The target is a peptidase S9 prolyl oligopeptidase catalytic domain-containing protein from the PVC group.

Target sequence: MKTTHCLCVLLLCLVVSLQAEEEAKSRADRKPVASELKKARGSFGGFGQYEFKLDGHRCIIVKPTTTARGKPWIWRARFFGHQPQADIALLKKGFHIAYIEVGGLFGNPAAVERWNLFYGYLTREHGLSSKVALEGMSRGGLIIYNWAGANPEKVSCIYGDAPVCDFRSWPGDLYRRRENREKPRGAWAACLKAYGLSEEQAKTYKGNPVDNLEPLAKAGIPLLHVCGGADQVVPVAENTAVLEKRYKALGGSIKVILKKGVGHHPHSLKDPEPIVSFVLKHSGAGK

Starting minibinder: MDISGMLRDDQKDFLQELRDEIRPAVMALFKRRNGTIDKNDPEIRAFRAALDRFDDALERRFAR

Folding the sequences together gives this model.
């Protein structure tokens, strides 16, 4: 009597295990729905820009005239087309540029999953390099670091430009308390909603870029930050300085270029050579 | 400053970040001139109203 019950339980556990394995395989094989690539009118710095949708999300690929060996690419987070001098110089070196809309998510789990789908599409359907250079300006710092933390084996290097490394600094403004507010507003309210957090929960949230650097350091991901030394929107002391200290303590490589007396704008460098050189040095080589 | 190449959500967010840079700089100028921030100062009221109008115009332009 108990022997028959034990066998039924074991059979049910086996069935549940087989069903879970089949579901996991089905999700791993899922392909997002891509629309037809449409060439945009005009050009991006003399290069062809192609636009499409992936699962309904707007995507951009900019193609070099001649693709460099290894099909290297740079993934721009947010503000596509703003201060494009490094992007254009990398296109001249045979890089692709990729972009997918990810606004309003602040690098949350949904943003990371959208980036997972786009990476899979680009590497499978376009044959782009399995290791990608990440580029994030300002709030773009959240998605580049959160995605890299979940996917360290897929990242060649990270270029951050005045990057947000901790949403408690921006958009939270929790360290300086410049405003006495009873309720979160604006970008901070949107950030809290995107993460499903109260302000109190956000104060102890441990998923910010500065909290999750160990996977990047173990993978040996080199970092470059270009920052305005007088930035009052994304202060260096609350973002890049914290990340630099922690990343170096983990044995990680980071270079910081401070633009003395410069605020949050302009991003990039007039002569982008230090950015371009960094990306070229760390992209595609021996991969 | 050229934002015409950005996608719509990026344009909105970029303009909001510019607003966030300008606001504290202007408030600091008022504080330096007056010693304190008096919310009833006509110039401070006018500046805050302009920020509200900018925020409203931004939402209207980028509404769906």
């Amino acid at each position: 009597m108990k022997t028959t019950h034990c066998l039924c339980v074991l059979l049910l556990c086996l069935v549940v295990s087989l069903q879970a394995e089949e579901e996991a395989k089905s999700r791993a094989d899922r392909k997002p729905v891509a629309s037809e690539l449409k060439k945009a009118r005009g050009s991006f710095g003399g290069f062809g820009q192609y636009e499409f949708k992936l699962d309904g999300h707007r995507c951009i690929i900019v193609k070099p005239t001649t693709t460099a060996r290894g099909k290297p690419w740079i993934w721009r987070a947010r503000f596509f087309g703003h201060q494009p001098q490094a992007d254009i110089a990398l296109l001249k070196k045979g890089f692709h540029i990729a972009y997918i809309e990810v606004g309003g998510l602040f690098g949350n789990p949904a943003a990371v999953e959208r980036w997972n789908l786009f990476y899979g599409y680009l590497t499978r359907e376009h044959g782009l390099s399995s290791k990608v250079a990440l580029e994030g300006m300002s709030r773009g710092g959240l998605i580049i670091y959160n995605w890299a933390g979940a996917n360290p084996e897929k990242v060649s290097c990270i270029y951050g430009d005045a990057p947000v490394c901790d949403f408690r600094s921006w958009p939270g403004d929790l360290y300086r308390r410049r405003e006495n507010r009873e309720k979160p507003r604006g970008a901070w309210a949107a950030c809290l909603k995107a993460y499903g957090l109260s302000e109190e929960q956000a104060k102890t949230y441990k998923g910010n870029p500065v909290d999750n650097l160990e996977p990047l350091a173990k993978a040996g991901i080199p970092l470059l930050h270009v920052c305005g030394g007088a930035d009052q929107v994304v202060p260096v002391a609350e973002n890049t300085a914290v990340l630099e200290k922690r990343y170096k303590a983990l044995g990680g490589s980071i270079k910081v270029i401070l633009k003395k007396g410069v605020g949050h704008h302009p991003h990039s460098l007039k002569d982008p050579e230090p950015i371009v050189s960094f990306v070229l040095k760390h992209s595609g080589a021996g991969k | 400053m050229d934002i015409s190449g950005m996608l719509r959500d990026d344009q909105k967010d970029f303009l909001q970040e510019l607003r966030d840079e300008i606001r504290p700089a202007v408030m600091a100028l008022f504080k330096r001139r007056n010693g304190t921030i008096d919310k009833n100062d006509p110039e401070i009221r006018a500046f805050r109203a302009a920020l509200d109008r900018f925020d409203d115009a931004l939402e209207r332009r980028f509404a769906r």

All structures and binding outcomes here are computed predictions, not measurements.

## Candidate 1

We begin with Glu21Thr, in the binder's first helix, where the glutamate rests against target Val233. The variant is predicted to bind far more weakly than the template, our best design so far. It has no reliable pose. Threonine may lack the necessary reach or charge.

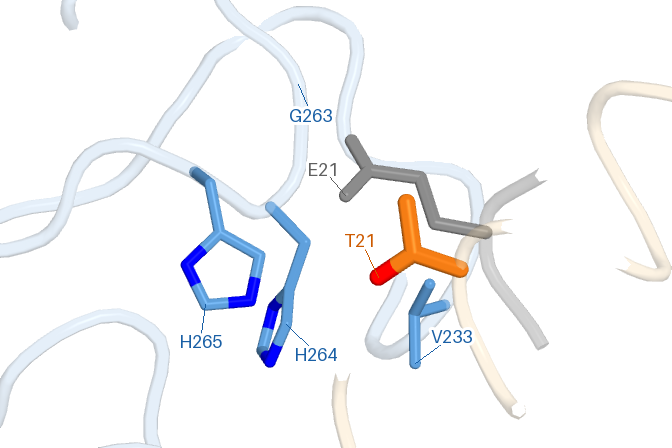
Glu21Thr near target Val233 and His265, with the old side chain gray, the new one orange and target residues blue. Here and below, any dashes link polar atoms that lie close in one sampled model; the text counts only contacts that most of the models share.

## Candidate 2

Arg8Glu reverses the charge of a first-helix residue with no lasting target contact. The prediction places it about level with the template, which we keep. Glu8 only grazes target Arg58, probably too lightly for their opposite charges to matter.

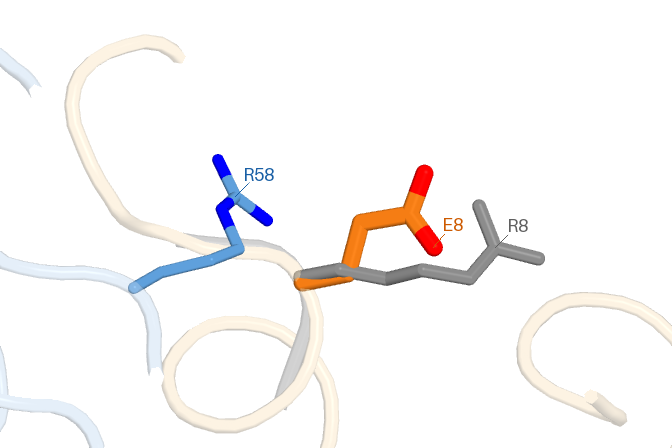
Arg8Glu beside target Arg58.

## Candidate 3

Glu21Met/Arg23Gly replaces the glutamate against target Val233 and an arginine that forms a salt bridge with target Glu179. The change is predicted to hurt binding badly, and no dependable pose emerges. Two charges go and glycine may loosen the helix, but we cannot divide the blame.

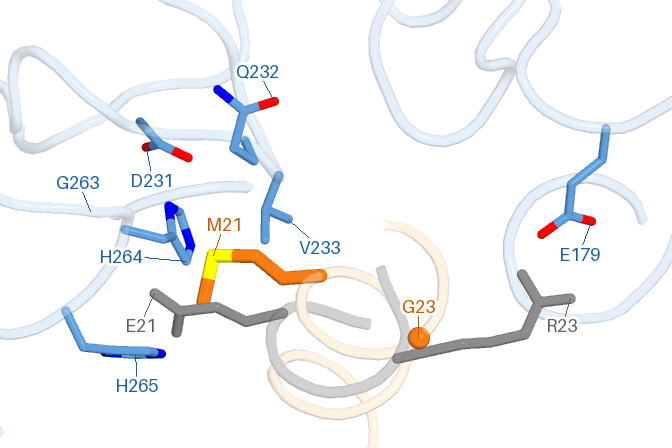
Glu21Met/Arg23Gly on the template's pose, near target Glu179, Val233 and His265.

## Candidate 4

Next is Glu17Arg. This first-helix glutamate lies against target Phe79, hydrogen-bonds to Ser138 and His264, and pairs with Arg139. The variant is expected to engage the target far less tightly than the template does. Its placement is uncertain, but arginine probably suits poorly a site that offers an acid both hydrogen bonds and a positive neighbor.

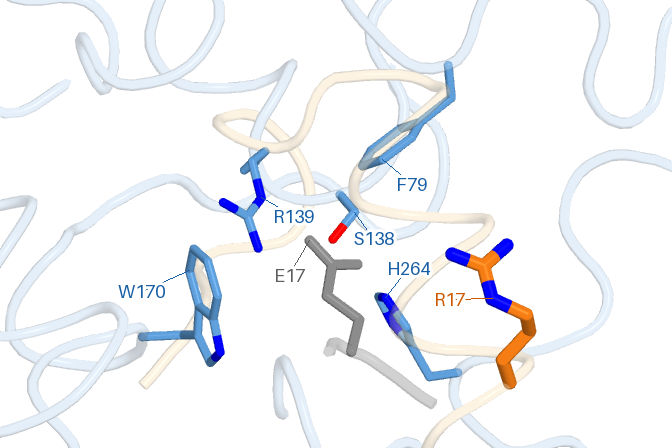
Glu17Arg on the template's pose, among target Phe79, Ser138, Arg139 and His264.

## Candidate 5

Glu17Lys/Glu21Gln changes both the glutamate at target Ser138, Arg139 and His264 and the one at Val233. With these edits, binding would probably be severely compromised. No convincing pose is found. Lysine may repel Arg139, though the loss of Glu21 could also contribute.

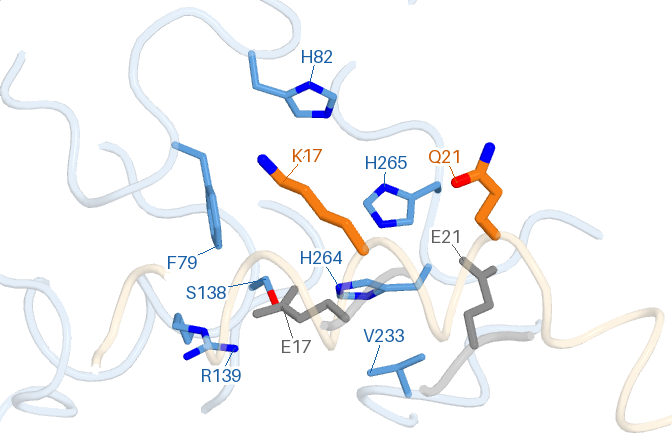
Glu17Lys/Glu21Gln on the template's pose, near target Ser138, Arg139, Val233 and His264.

## Candidate 6

Leu7Phe/Glu17Pro alters a loop leucine nestled against target Ile60 and Tyr99, along with the glutamate paired with Arg139. This variant is predicted to be much the weaker binder, with no trustworthy pose. Proline removes the acid and may kink the helix, so we cannot judge phenylalanine separately.

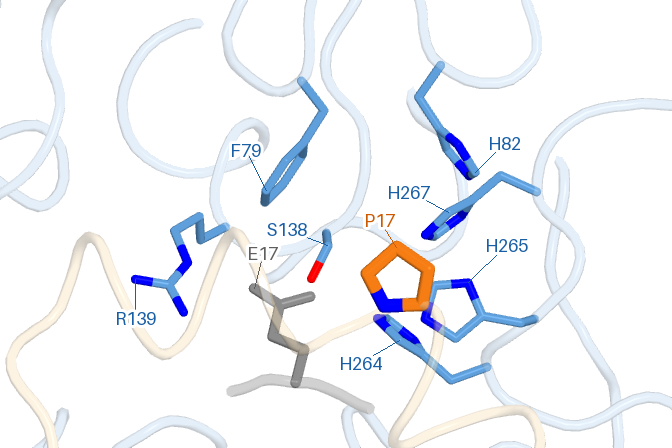
Glu17Pro on the template's pose, near target Phe79, Ser138, Arg139 and His264.

## Candidate 7

Glu17Leu/Arg23Gln replaces the binder's salt-bridge partners for target Arg139 and Glu179. The prediction puts it far below the template and leaves its pose unresolved. Leucine cannot make the glutamate's hydrogen bonds. All four replacements at position 17 remove the carboxylate, a plausible common cause, though only arginine is tested alone.

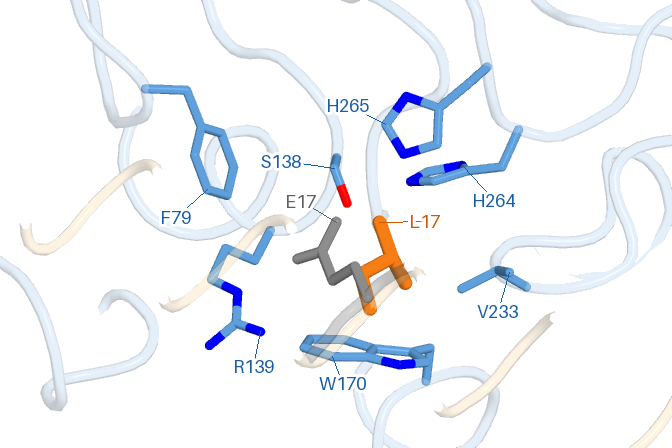
Glu17Leu on the template's pose, near target Phe79, Ser138, Arg139 and His264.

## Candidate 8

Asp10Glu/Phe14Glu changes two first-helix residues. Asp10 pairs with target Arg78 and hydrogen-bonds to Tyr99 and the backbone of Phe79 and Phe80, while Phe14 sits against Phe79, His82 and His265. The edits are predicted to damage binding greatly, leaving no reliable pose. A longer acid may misfit the hydrogen bonds, and a charge may be unwelcome among the rings. Either could suffice.

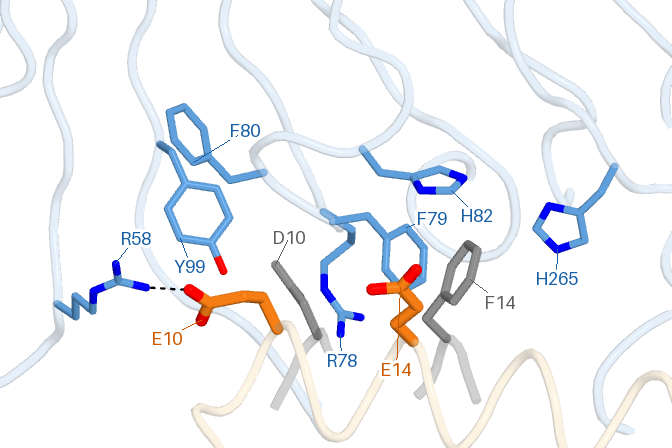
Asp10Glu/Phe14Glu near target Arg78, Phe79, Phe80, His82, Tyr99 and His265.

## Candidate 9

Met6Ser shortens a loop residue that leans on target His82. The variant is expected to hold the target far less tightly than the template does, and its pose is uncertain. Small, polar serine probably cannot cover the histidine ring as methionine does.

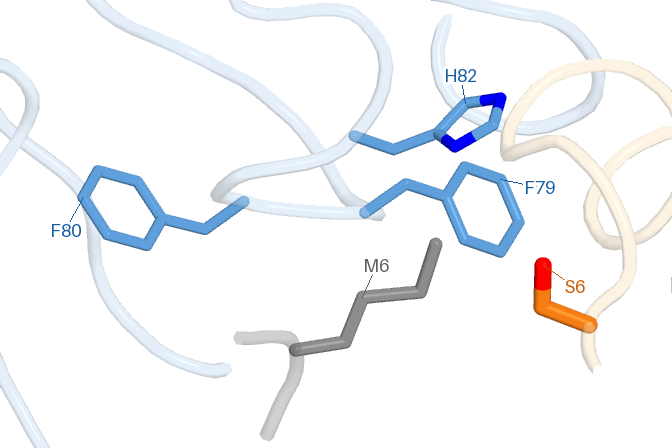
Met6Ser on the template's pose, near target Phe79, Phe80 and His82.

## Candidate 10

Leu7Val trims the leucine touching target Ile60 and Tyr99. Binding would probably be about unchanged, so the template stays. Val7 keeps Tyr99 and meets Arg58 in place of Ile60, suggesting that this patch accepts a smaller nonpolar side chain.

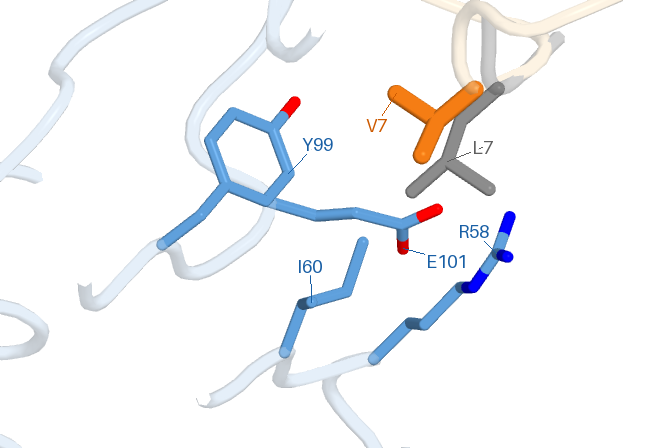
Leu7Val beside target Arg58, Ile60 and Tyr99.

## Candidate 11

Arg23Gln/Pro24Val changes the arginine paired with target Glu179 and a first-helix proline that only brushes Arg178. This variant is predicted to be much the stronger binder, and it becomes the template.

Gln23 now lies against Glu179, and Val24 against target Gln232. Binder Arg48 gains contact with target Arg181, including a backbone hydrogen bond, although binder Asp20 comes close to the like-charged Glu179. Replacing proline may regularize the helix while adding packing, but neither edit is isolated. The salt bridge at position 23 appears dispensable here.

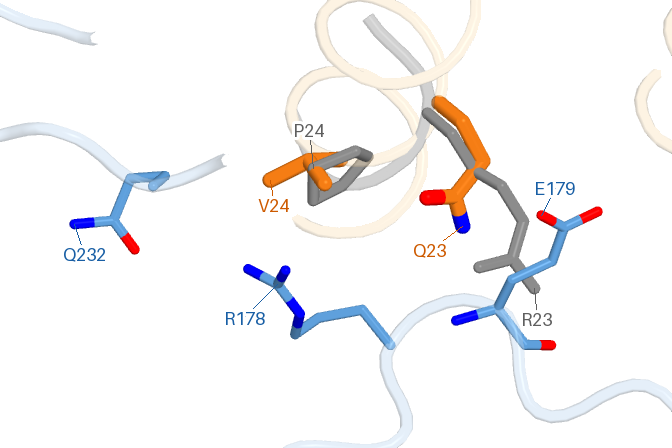
Arg23Gln/Pro24Val near target Arg178, Glu179 and Gln232.

## Candidate 12

Now we try Glu21Met alone. In this template, Glu21 touches target Val233 and also hydrogen-bonds to His265. The prediction places the variant far below the template.

Met21 keeps Val233 but loses the hydrogen bond. The binder shifts, and its Glu17 loses the salt bridge to target Arg139 and contact with Trp170. Nonpolar packing alone seems insufficient at position 21.

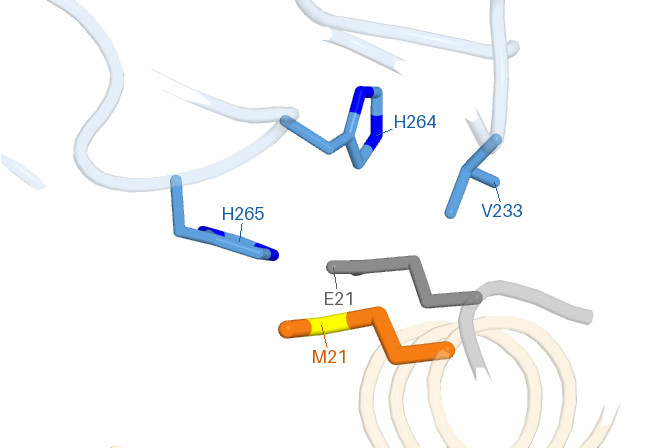
Glu21Met near target Val233, His264 and His265.

## Candidate 13

Ala57Gly/Arg61Val takes us to the second helix. Ala57 has no regular target contact, while Arg61 touches target Gln19 and hydrogen-bonds to the backbone of Leu18. The change is predicted to hurt binding greatly.

Neither new residue keeps hold of the target, and the binder moves. Its Glu17 gains hydrogen bonds to target His265 and His267, but its Leu7 leaves Arg58, Ile60 and Tyr99. The lost arginine contacts may matter, or the helix may suffer, since glycine and valine favor helices less than the residues they replace.

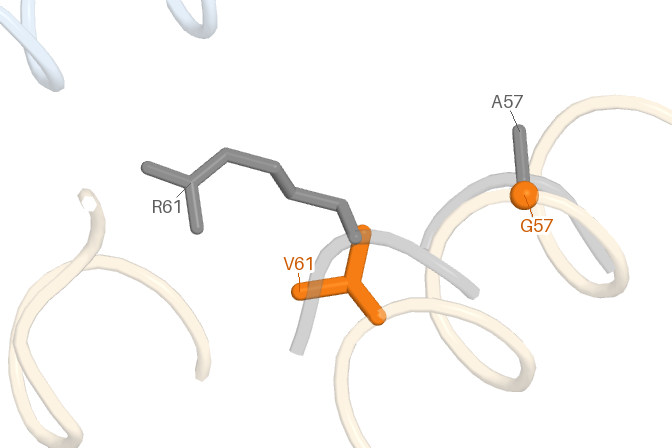
Ala57Gly/Arg61Val, with no target residue close enough to be drawn.

## Candidate 14

Ile37Ser changes a binder loop residue with no persistent target contact. The variant is expected to engage the target more tightly than the template does, and it takes over that role.

Ser37 merely skims target Asn180, which hardly explains the gain. The pose shifts, bringing binder Arg19 against target Tyr175. Binder Asp20 leaves the like-charged Glu179, touches Leu174 and hydrogen-bonds to Tyr175, while a few other contacts are lost. The benefit is probably indirect.

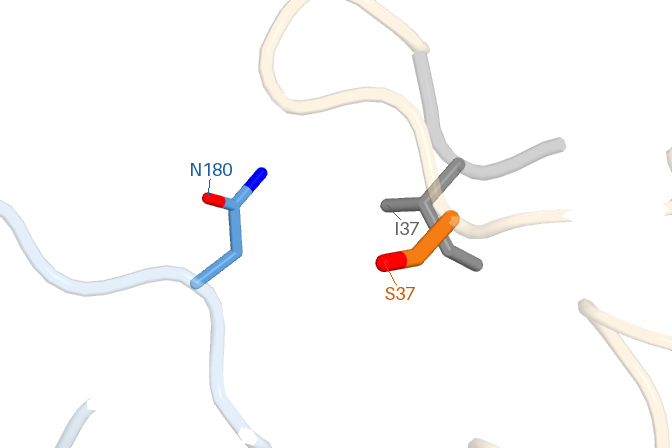
Ile37Ser beside target Asn180.

## Candidate 15

We apply Glu21Met to this template, where the glutamate both touches and hydrogen-bonds to target His265. Binding would probably be severely compromised.

Met21 lies against Val233 and His265 without the hydrogen bond. Binder Asp56 gains a salt bridge to target Arg185, but the binder's Arg19 loses contact with Tyr175 and its Asp20 with Leu174. Again, packing apparently cannot replace the polar contact.

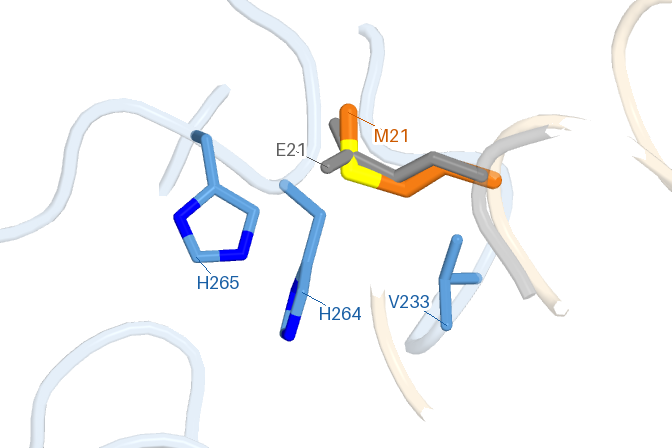
Glu21Met on the Ser37 template, near target Val233, His264 and His265.

## What the target wants

The best design is candidate 14, carrying Arg23Gln/Pro24Val/Ile37Ser. It is predicted to bind far better than the start, with a confidently modelled interface.

Final sequence: MDISGMLRDDQKDFLQELRDEIQVAVMALFKRRNGTSDKNDPEIRAFRAALDRFDDALERRFAR

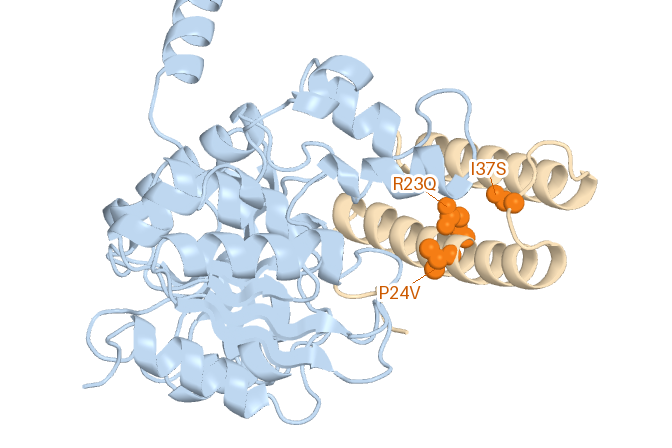
The final complex, with the target pale blue, the binder pale orange and the changed side chains as orange spheres.

The predictions favor a first helix with well-placed acids. Binder Glu17 hydrogen-bonds to target Ser138 and His264, and Glu21 to His265. Asp10 and Asp13 pair with target Arg78, and Asp13 also with Arg139, though neither aspartate is tested alone. Between the acids, aromatic Phe14 covers target Phe79, His82 and His265.

In the binder's opening loop, the predictions accept leucine or valine at position 7, against target Tyr99. They prefer methionine to serine at position 6, although its His82 contact is absent from the final model. Farther along, they favor the combination of polar Gln23 at target Leu174 and Glu179 with nonpolar Val24 at Gln232 and Val233, plus serine at position 37.

They disfavor making position 17 basic or nonpolar, putting threonine or methionine at 21, and the paired edits Asp10Glu/Phe14Glu and Ala57Gly/Arg61Val.